# Side-chain chemistry at a nanobody interface with pyrroline-5-carboxylate reductase

A surface that mixes small hydrophobic residues with exposed carboxylates poses a chemical problem: a binder must cover the nonpolar atoms while compensating any charged group that it deprives of water. The site considered here, on pyrroline-5-carboxylate reductase from Actinomycetes, presented this mixture across helices and their adjoining loops. All structures and binding outcomes described below were computed, and none was measured.

Target sequence: MSGTIGFIGVGEIAAAMIEGLASAEEPPESLVLSPRGRNNVTSLAQRFPGLVTVAADNQAVADAADTIIVAVLPEQVAEVLEPVAFRDAHVLISALAGVTIAEVRAAVGVDVPVIRAIPMPPVRNRAVATVVTPQHPTATAIFDVLGGTLPVADEAALSVFSSVTGAVSGYLKYLAVVCSWAESQGVPREDAERFLRDLFAGLSPAIKDTNTPMEQVVSDHETPGGLNEQLRTTFFEETGTASLQKALDELHARVTGS

Starting nanobody: QVQLVESGGGLVQAGGSLRLSCAASGSTSSIWADGWYRQAPGKERELVAAIGVRKGYAYYADSVKGRFTISRDNAKNTVYLQMNSLKPEDTAVYYCAALLSGERGRYWGQGTQVTVSS

Computed backbone of the complex, before any changes:
């Protein structure tokens, strides 16, 4: 990709995006960072000299780049964006949780493209697709470098995907619970963790196979009457599915601001 | 913290007009954007229009462009939705929303019913 990309707000997810872009085979010509978020900003400028530069303020970021990624906290939208004079040539990519495109435009005050995105930490290694809405060539060019772009129809669909991201720690907790159970049976915790980390990491090729539906991936890892089938059946058929769906419904209500 | 009170809903014939008002009280100097949302039975709440307090930029959903106008009286801390050329599909509970600097999420009014008869 070519050109200059500006970042207003350099928290953890923006830092992950900058690392992913800066280490790509064809990085952008320049990455211009707002000065806020000093630990990340200083570290990135030291790691990527000549590519990453730090602007004096948010206006200087907007002056230097036509593409602006906004990654401040949602409560900072007005403080950060209202003082900035944006140009008709700007394209904004918003990573703000719970702030709609219309609300970003209200702070920006110019009728420019605004794309919402949900970048996740693996973009640091260019290893995950990013959900975006609406589809736009500028966002696609950036997120394809970072692991892919998943355009969705509207902000309602984006909110569903935002809710889905909450499943990550629940999955990891599932593994931790299995480790705790093994420990309660007399297995050293370190051994249980080593075994489960290796076992579940080894599933990555099967999970990544888009030609196989997820329910088929489940059945492919079972034998009839086997231990995997028994645990899955006992856990999910009794209460597990309903409990997870209820938790996702509550999370979705939170994400949509109901 | 703010409180929002909508008014101006009611029953109107198709092709008619209605004006909604939303008066804000409390920490109103922190409001940086206002919006009108609507929710029809069995549907999710959807954004209808939004306006920035400082810059005055107005946004409209495609379904209402050219028919609805959002405006704000900054002295009164009141946001309006002028609804013209109303259609039966505009029937919904309309909610006022406000975004405050330094806070996450939205403050909501209690809603006002708009019913458009054919």
């Amino acid at each position: 990709m070519s050109g200059t990309i500006g970042f207003i707000g350099v928290g953890e997810i923006a830092a992950a995006m900058i690392e992913g872009l800066a280490s790509a085979e064809e990085p952008p010509e320049s990455l211009v960072l707002s000065p806020r978020g000093r630990n990340n900003v200083t570290s990135l400028a030291q790691r990527f000299p000549g590519l990453v530069t730090v602007a004096a303020d948010n206006q200087a970021v907007a002056d230097a780049a036509d593409t602006i990624i906004v990654a401040v906290l949602p409560e900072q939208v007005a403080e950060v964006l209202e003082p900035v004079a944006f140009r008709d040539a700007h394209v904004l990519i918003s990573a703000l949780a719970g702030v709609t495109i219309a609300e970003v435009r209200a702070a920006v005050g110019v009728d420019v493209p605004v794309i919402r995105a949900i970048p996740m930490p693996p973009v640091r290694n260019r290893a995950v697709a990013t959900v975006v809405t609406p589809q736009h060539p500028t966002a696609t060019a950036i997120f394809d470098v970072l692991g892919g772009t998943l355009p969705v129809a509207d902000e309602a669909a984006l909110s569903v995907f935002s809710s889905v991201t909450g499943a990550v720690s629940g999955y990891l907790k599932y593994l931790a619970v299995v480790c705790s159970w093994a420990e309660s049976q007399g297995v050293p915790r370190e051994d249980a963790e080593r075994f489960l980390r290796d076992l579940f990491a080894g599933l990555s090729p099967a999970i990544k196979d888009t030609n196989t539906p997820m329910e088929q991936v489940v059945s492919d890892h079972e034998t009839p009457g086997g231990l995997n089938e028994q645990l899955r059946t006992t856990f999910f058929e009794e209460t597990g599915t309903a409990s997870l769906q209820k938790a996702l419904d509550e999370l979705h209500a939170r994400v949509t601001g109901s | 913290q703010v409180q929002l009170v909508e008014s101006g809903g009611g029953l109107v014939q198709a092709g008619g007009s209605l004006r909604l008002s939303c008066a804000a009280s409390g920490s109103t100097s922190s409001i940086w954007a206002d919006g009108w949302y609507r929710q029809a039975p069995g549907k999710e709440r959807e954004l209808v229009a939004a306006i920035g307090v400082r810059k005055g930029y107005a946004y409209y959903a495609d379904s209402v462009k050219g028919r609805f106008t959002i405006s704000r009286d900054n002295a009164k801390n009141t946001v309006y939705l002028q609804m013209n050329s109303l259609k039966p599909e505009d029937t919904a509970v309309y909610y006022c929303a406000a975004l405050l600097s330094g806070e996450r999420g939205r403050y909501w009014g209690q809603g006002t019913q708009v019913t458009v008869s054919s």

Residues are numbered sequentially along each chain, without an antibody numbering scheme. In the starting model, the nanobody's CDR1 loop lay against the helices carrying target Ala78 and Ala107, CDR2 reached the loop around target Gly109, and CDR3 faced target Glu75 and Glu103. Each design was made from, and compared with, the current lead, initially this starting nanobody.

## Asp34 to Asn, Tyr57 to Phe and Ser101 to Thr

The first design combined Asp34 to Asn, Tyr57 to Phe and Ser101 to Thr, and its predicted binding was stronger than that of the starting nanobody. In CDR2, Phe57 gave up the tyrosine's hydrogen bond to target Asp111 but still rested against Arg105, Gly109, Val110 and Asp111. Binder position 34 in CDR1 had no persistent contact before or after, and position 101 in CDR3 only grazed the target. The contacts did not explain the gain, and all three changes were carried forward together.

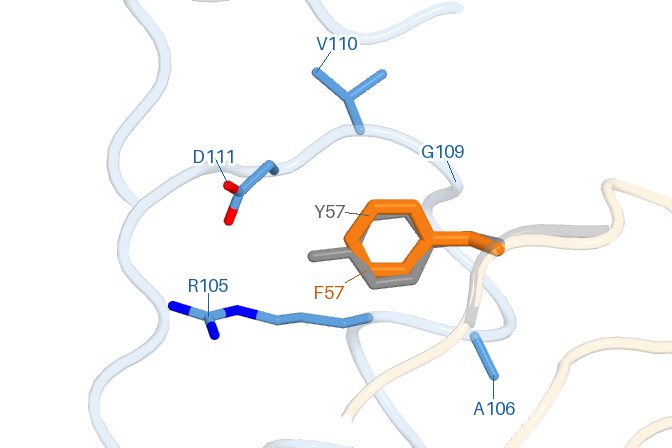
Tyr57 to Phe beside target Arg105, Ala106 and Gly109 to Asp111, with the old side chain gray, the new one orange and target residues blue. In every panel, a dashed line is a polar contact in that particular model; the text goes by what most predictions agree on, which may be fewer bonds.

## Ala33 to Val

Where Ala33 was changed to Val, predicted affinity climbed. This CDR1 alanine had only brushed target Ala106, whereas valine settled against both Ala106 and Glu103, probably filling a small gap. Elsewhere, binder Arg54 gained a salt bridge to target Glu82 and binder Lys55 lost its packing against target Val108, although neither shift persisted in later models. Val33 was kept.

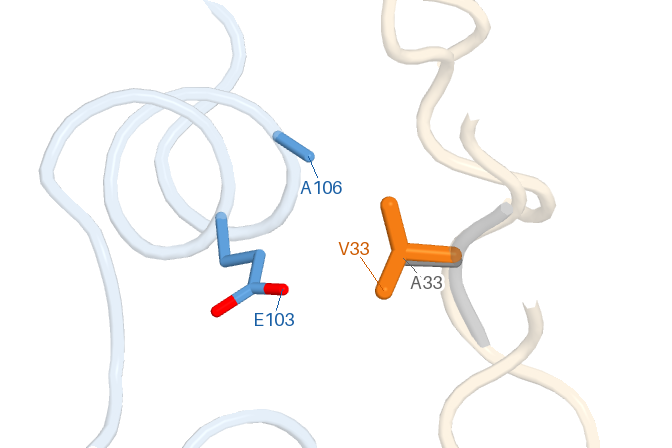
Ala33 to Val, with target Glu103 and Ala106.

## Leu99 to Asn

With Leu99 changed to Asn, modelled binding improved greatly relative to the current lead. The CDR3 leucine had lain against target Glu103, and asparagine formed a hydrogen bond to it. An amide can replace some of the water lost by a partly buried carboxylate, which a hydrocarbon cannot, and this plausibly accounted for the gain. The design became the current lead.

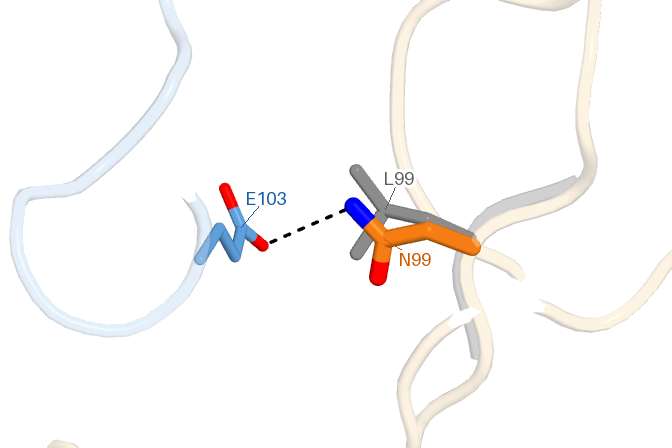
Leu99 to Asn, with target Glu103.

## Trp32 to Pro, Ile51 to Val and Lys55 to Arg

The model estimated that Trp32 to Pro, Ile51 to Val and Lys55 to Arg together sharply diminished binding. In the lead, Trp32 of CDR1 covered target Val77, Ala78, Glu103 and Ala107. In CDR2, Ile51 skimmed target Ala106, while Lys55 hydrogen-bonded to the target backbone at Glu82, Val84, Ala107 and Val108. The variant could not be placed reliably, so loss of the aromatic ring and a poor fit of arginine remained conjectures. The changes were discarded.

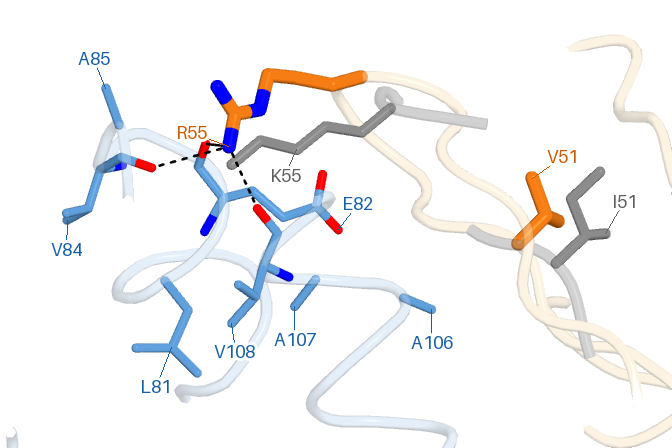
Lys55 to Arg and Ile51 to Val, with target residues including Glu82, Val84 and Ala106 to Val108.

## Trp32 to Tyr, Phe57 to Leu and Gly102 to Asp

Trp32 to Tyr, Phe57 to Leu and Gly102 to Asp left the nanobody a weaker predicted binder. Tyr32 lacked the tryptophan's contact with target Glu103, whereas Leu57 retained the phenylalanine's partners. In CDR3, Asp102 preserved a main-chain hydrogen bond with target Glu75 but brought negative charge near target Glu79. Binder Lys55 also lost its bond to target Ala107. Repulsion and reduced packing may both have contributed, and the lead stood.

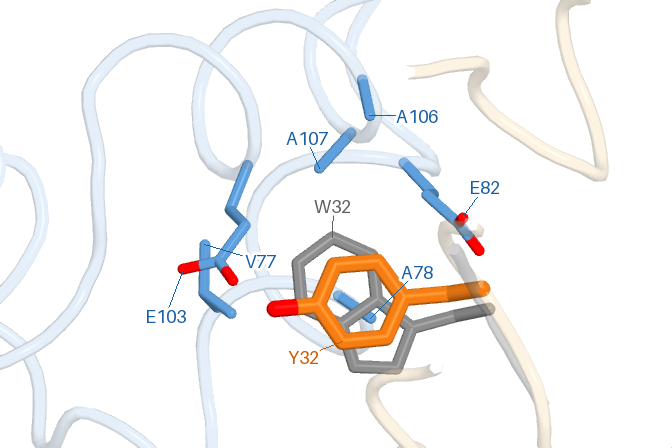
Trp32 to Tyr, with target residues including Val77, Ala78, Glu103 and Ala107.

## Tyr59 to Met

When Tyr59 to Met was assessed, the design was predicted to perform much like the current lead. The CDR2 tyrosine touched target Ala102, and the flexible methionine also reached Arg105 and Ala106. Wider contact brought no clear advantage, suggesting a tolerant position, and Tyr59 was retained.

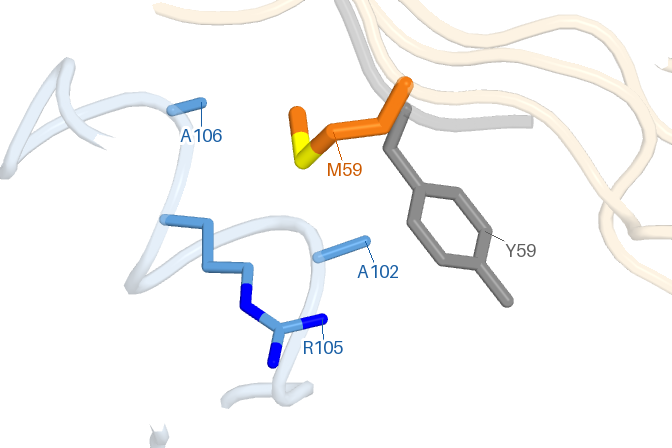
Tyr59 to Met, with target Ala102, Arg105 and Ala106.

## Lys55 to Ala, Phe57 to Asp and Gly102 to Met

This design carried Lys55 to Ala, Phe57 to Asp and Gly102 to Met, and its computed binding was far weaker than the current lead's. Ala55 lost the lysine's hydrogen bonds and scarcely reached target Gly109, which was also the only partner left to Asp57. Met102 kept the main-chain bond with target Glu75 and added contact with Glu79. The CDR2 losses seemed the likeliest cause, although no change was isolated. None was kept.

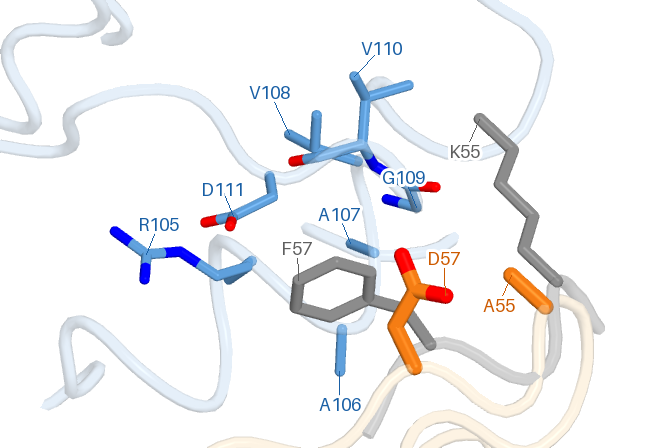
Lys55 to Ala and Phe57 to Asp, with the target segment from Arg105 to Asp111.

## Arg106 to Tyr

Where Arg106 was changed to Tyr, expected affinity fell. This CDR3 arginine had formed a salt bridge with target Glu103 and a hydrogen bond to the backbone of Gly98, whereas tyrosine made only glancing contact with Thr100 and Glu103. The bonds from binder Gly102 and Arg104 to target Glu75 also disappeared, suggesting that Arg106 helped to position the loop. Arginine was retained.

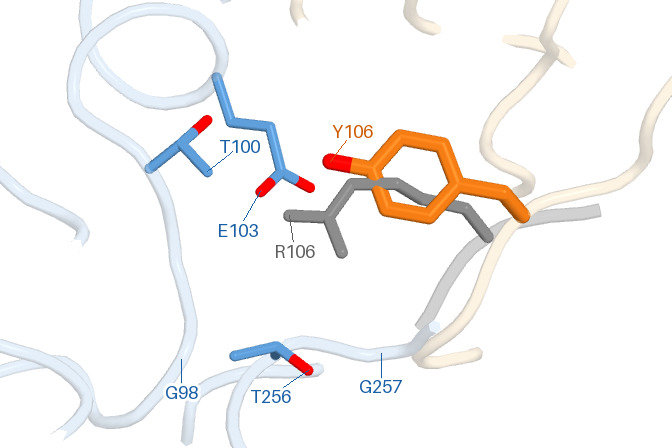
Arg106 to Tyr, with target Gly98, Thr100, Glu103, Thr256 and Gly257.

## Val33 to Gly

With Val33 changed to Gly, predicted binding deteriorated severely. The valine's packing against target Ala106 vanished, as did the bond from binder Lys55 to target Ala107, and new contacts elsewhere did not compensate. The order of valine, then alanine, then glycine was consistent with a need to fill this space, although glycine may also have loosened CDR1. Val33 stayed.

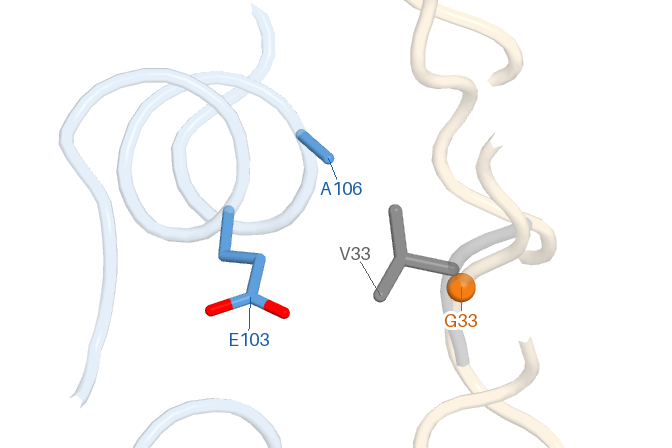
Val33 to Gly, with target Glu103 and Ala106.

## Arg106 to Leu

The model estimated that Arg106 to Leu greatly diminished binding. Leucine merely brushed target Glu103 and could reproduce neither the salt bridge nor the bond to Gly98. Binder Arg104 again lost its salt bridge with target Glu75. Both uncharged replacements thus pointed to a role for the arginine's charge and hydrogen bonding, and the lead was unchanged.

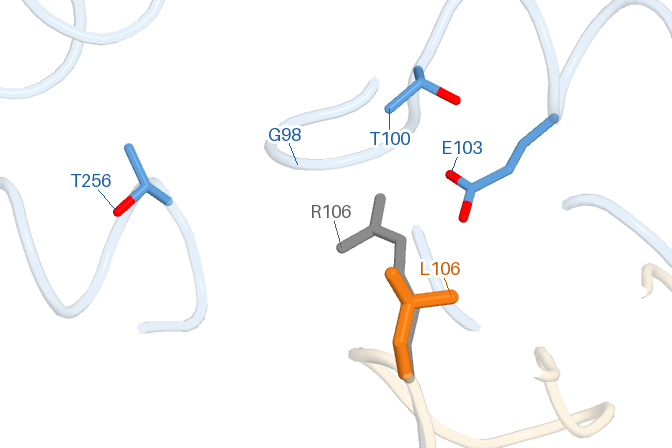
Arg106 to Leu, with target Gly98, Thr100, Glu103 and Thr256.

## Gly52 to Phe, Phe57 to Leu and Arg104 to Lys

Gly52 to Phe, Phe57 to Leu and Arg104 to Lys left the nanobody a far weaker predicted binder. In the lead, Gly52 of CDR2 lightly touched target Ala106, Phe57 covered the loop around target Val110, and Arg104 of CDR3 paired with target Glu75. A ring in place of glycine may have crowded the interface, but no dependable pose emerged to test that idea. The design was set aside.

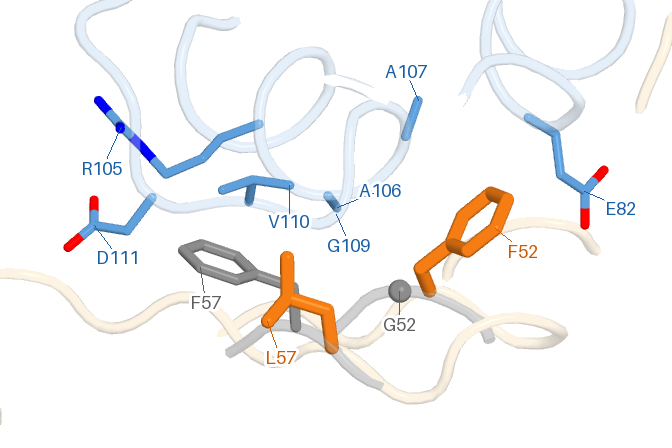
Phe57 to Leu and Gly52 to Phe, with target residues including Arg105, Ala106 and Gly109 to Asp111.

## Arg104 to Gly

When Arg104 to Gly was assessed, the design was predicted to underperform the current lead by a wide margin. Arginine had lain along target Pro74 and Glu75, forming a salt bridge with the latter. Glycine made no lasting contact, and binder Arg106 lost its bond to target Gly98. Arg104 was kept, its contacts apparently outweighing any repulsion from nearby target Arg254.

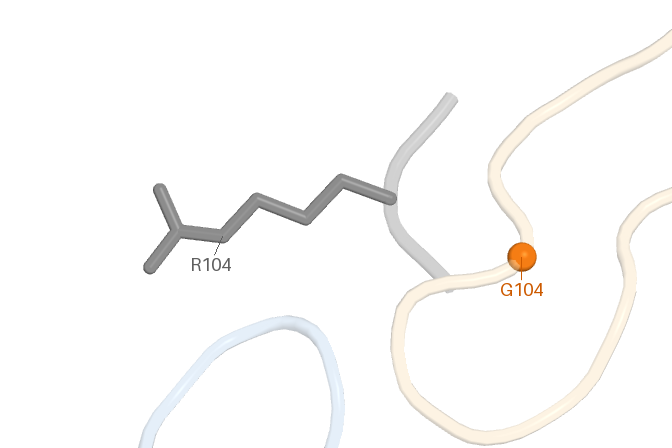
Arg104 to Gly, with the old binder laid onto the new pose and no target residue close enough to be drawn.

## Arg54 to His

The Arg54 to His design had predicted binding on par with that of the current lead. Both residues at this CDR2 position leaned on target Glu82, and histidine added a hydrogen bond to it. That bond may have offset the probable loss of positive charge. With no clear gain, Arg54 remained.

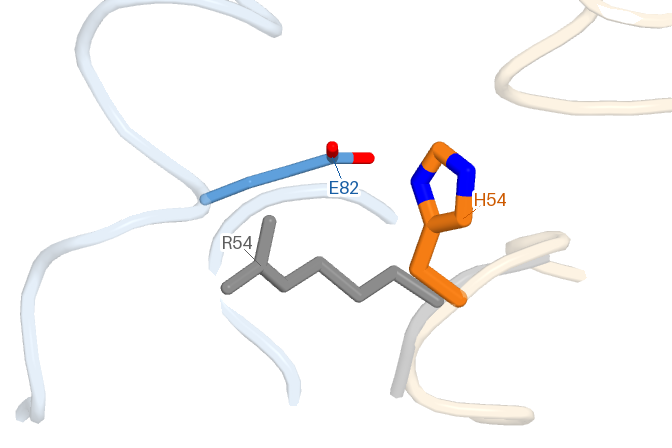
Arg54 to His, with target Glu82.

## Ile51 to Asp, Lys55 to Gln and Arg106 to Leu

Where Ile51 to Asp, Lys55 to Gln and Arg106 to Leu were combined, modelled affinity dropped steeply. The changes put a charge at a hydrophobic position near target Ala106, replaced the lysine that bonded to the target backbone and removed the arginine paired with target Glu103. No credible complex was obtained. Leu106 had already been very costly alone, so the part played by the other changes was unknown, and all were dropped.

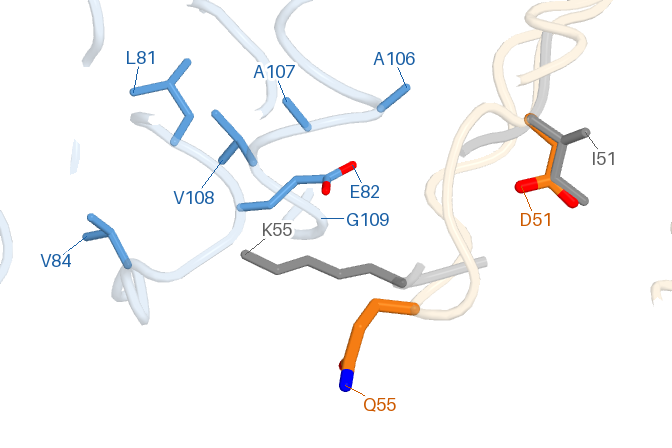
Lys55 to Gln and Ile51 to Asp, laid onto the earlier design's pose, with target residues including Glu82, Val84 and Ala106 to Gly109.

## Trp32 to Phe

With Trp32 changed to Phe, computed binding deteriorated. Phenylalanine still met target Val77 and Ala78 but no longer reached Glu103 or Ala107. The larger indole appeared to span the neighbouring helices better than a single ring could, and Trp32 was retained.

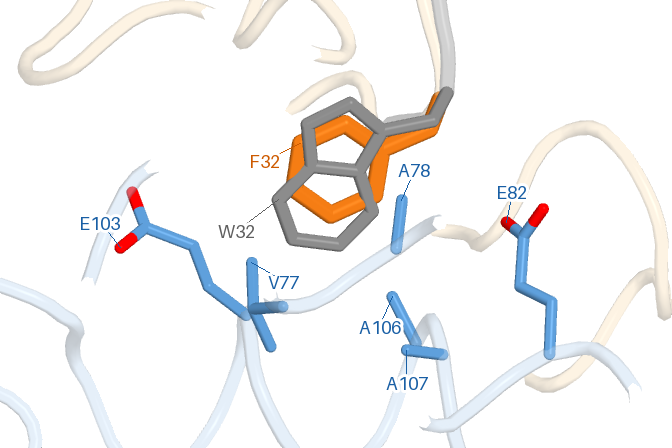
Trp32 to Phe, with target residues including Val77, Ala78, Glu103 and Ala107.

## Ile51 to Trp, Lys55 to Trp and Gly102 to Arg

The model estimated that Ile51 to Trp, Lys55 to Trp and Gly102 to Arg drastically diminished binding. Bulky residues now stood where the lead had approached target Ala106, the backbone around Val108, and Glu75, respectively. Crowding and loss of the lysine's bonds were plausible causes, but the pose was too uncertain to interpret. The lead stood.

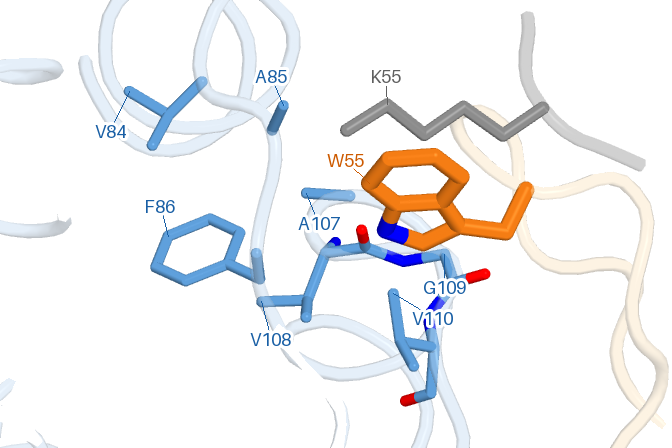
Lys55 to Trp, laid onto the earlier design's pose, with target Val84 to Phe86 and Ala107 to Val110.

## Arg54 to Tyr

Arg54 to Tyr left the nanobody a weaker predicted binder. Tyrosine still rested against target Glu82 but supplied neither the arginine's charge nor the hydrogen bond seen with histidine. Packing alone seemed to serve less well beside this carboxylate, and the change was not adopted.

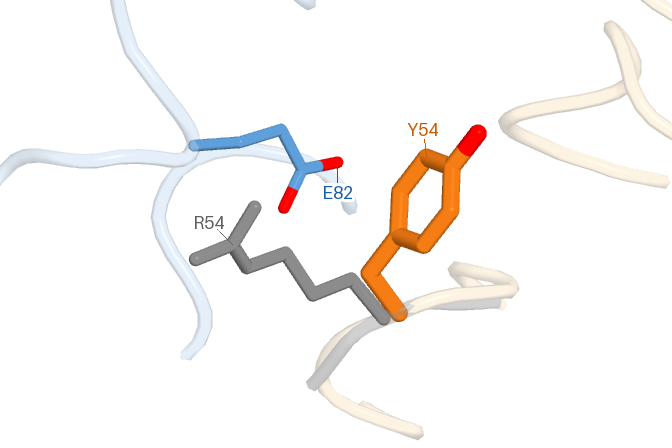
Arg54 to Tyr, with target Glu82.

## The resulting nanobody

The best design was the one reached with Leu99 to Asn, which also carried Ala33 to Val, Asp34 to Asn, Tyr57 to Phe and Ser101 to Thr. Its interface was modelled with confidence, and its predicted binding was far stronger than at the start.

Final sequence: QVQLVESGGGLVQAGGSLRLSCAASGSTSSIWVNGWYRQAPGKERELVAAIGVRKGFAYYADSVKGRFTISRDNAKNTVYLQMNSLKPEDTAVYYCAANLTGERGRYWGQGTQVTVSS

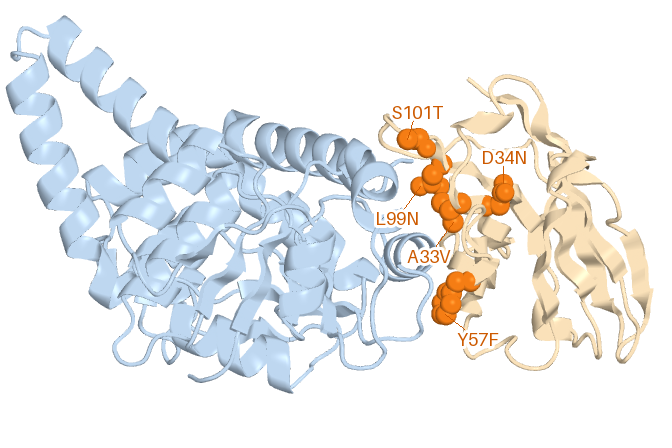
The whole final complex, with the target pale blue, the binder pale orange and side chains that differ from the start as orange spheres.

## What this target wants from a binder

The predictions favored polar partners for the target's glutamates: binder Asn99 and Arg106 for Glu103, Arg104 for Glu75, and arginine or histidine at position 54 for Glu82. On the nonpolar patches they favored a broad tryptophan at binder position 32 and a compact valine at 33. The best design also held Lys55 against the target backbone, Phe57 over the adjacent loop and Gly102 beside target Glu75, although these positions were varied only in combination. Binder position 59 accepted tyrosine or methionine.

The predictions argued against removing either CDR3 arginine, shrinking binder residues 32 or 33, and placing leucine at 99 or tyrosine at 54. Less directly, the combined changes cautioned against replacing Lys55, adding bulk at binder positions 51 or 52, and introducing carboxylates beside this already acidic surface.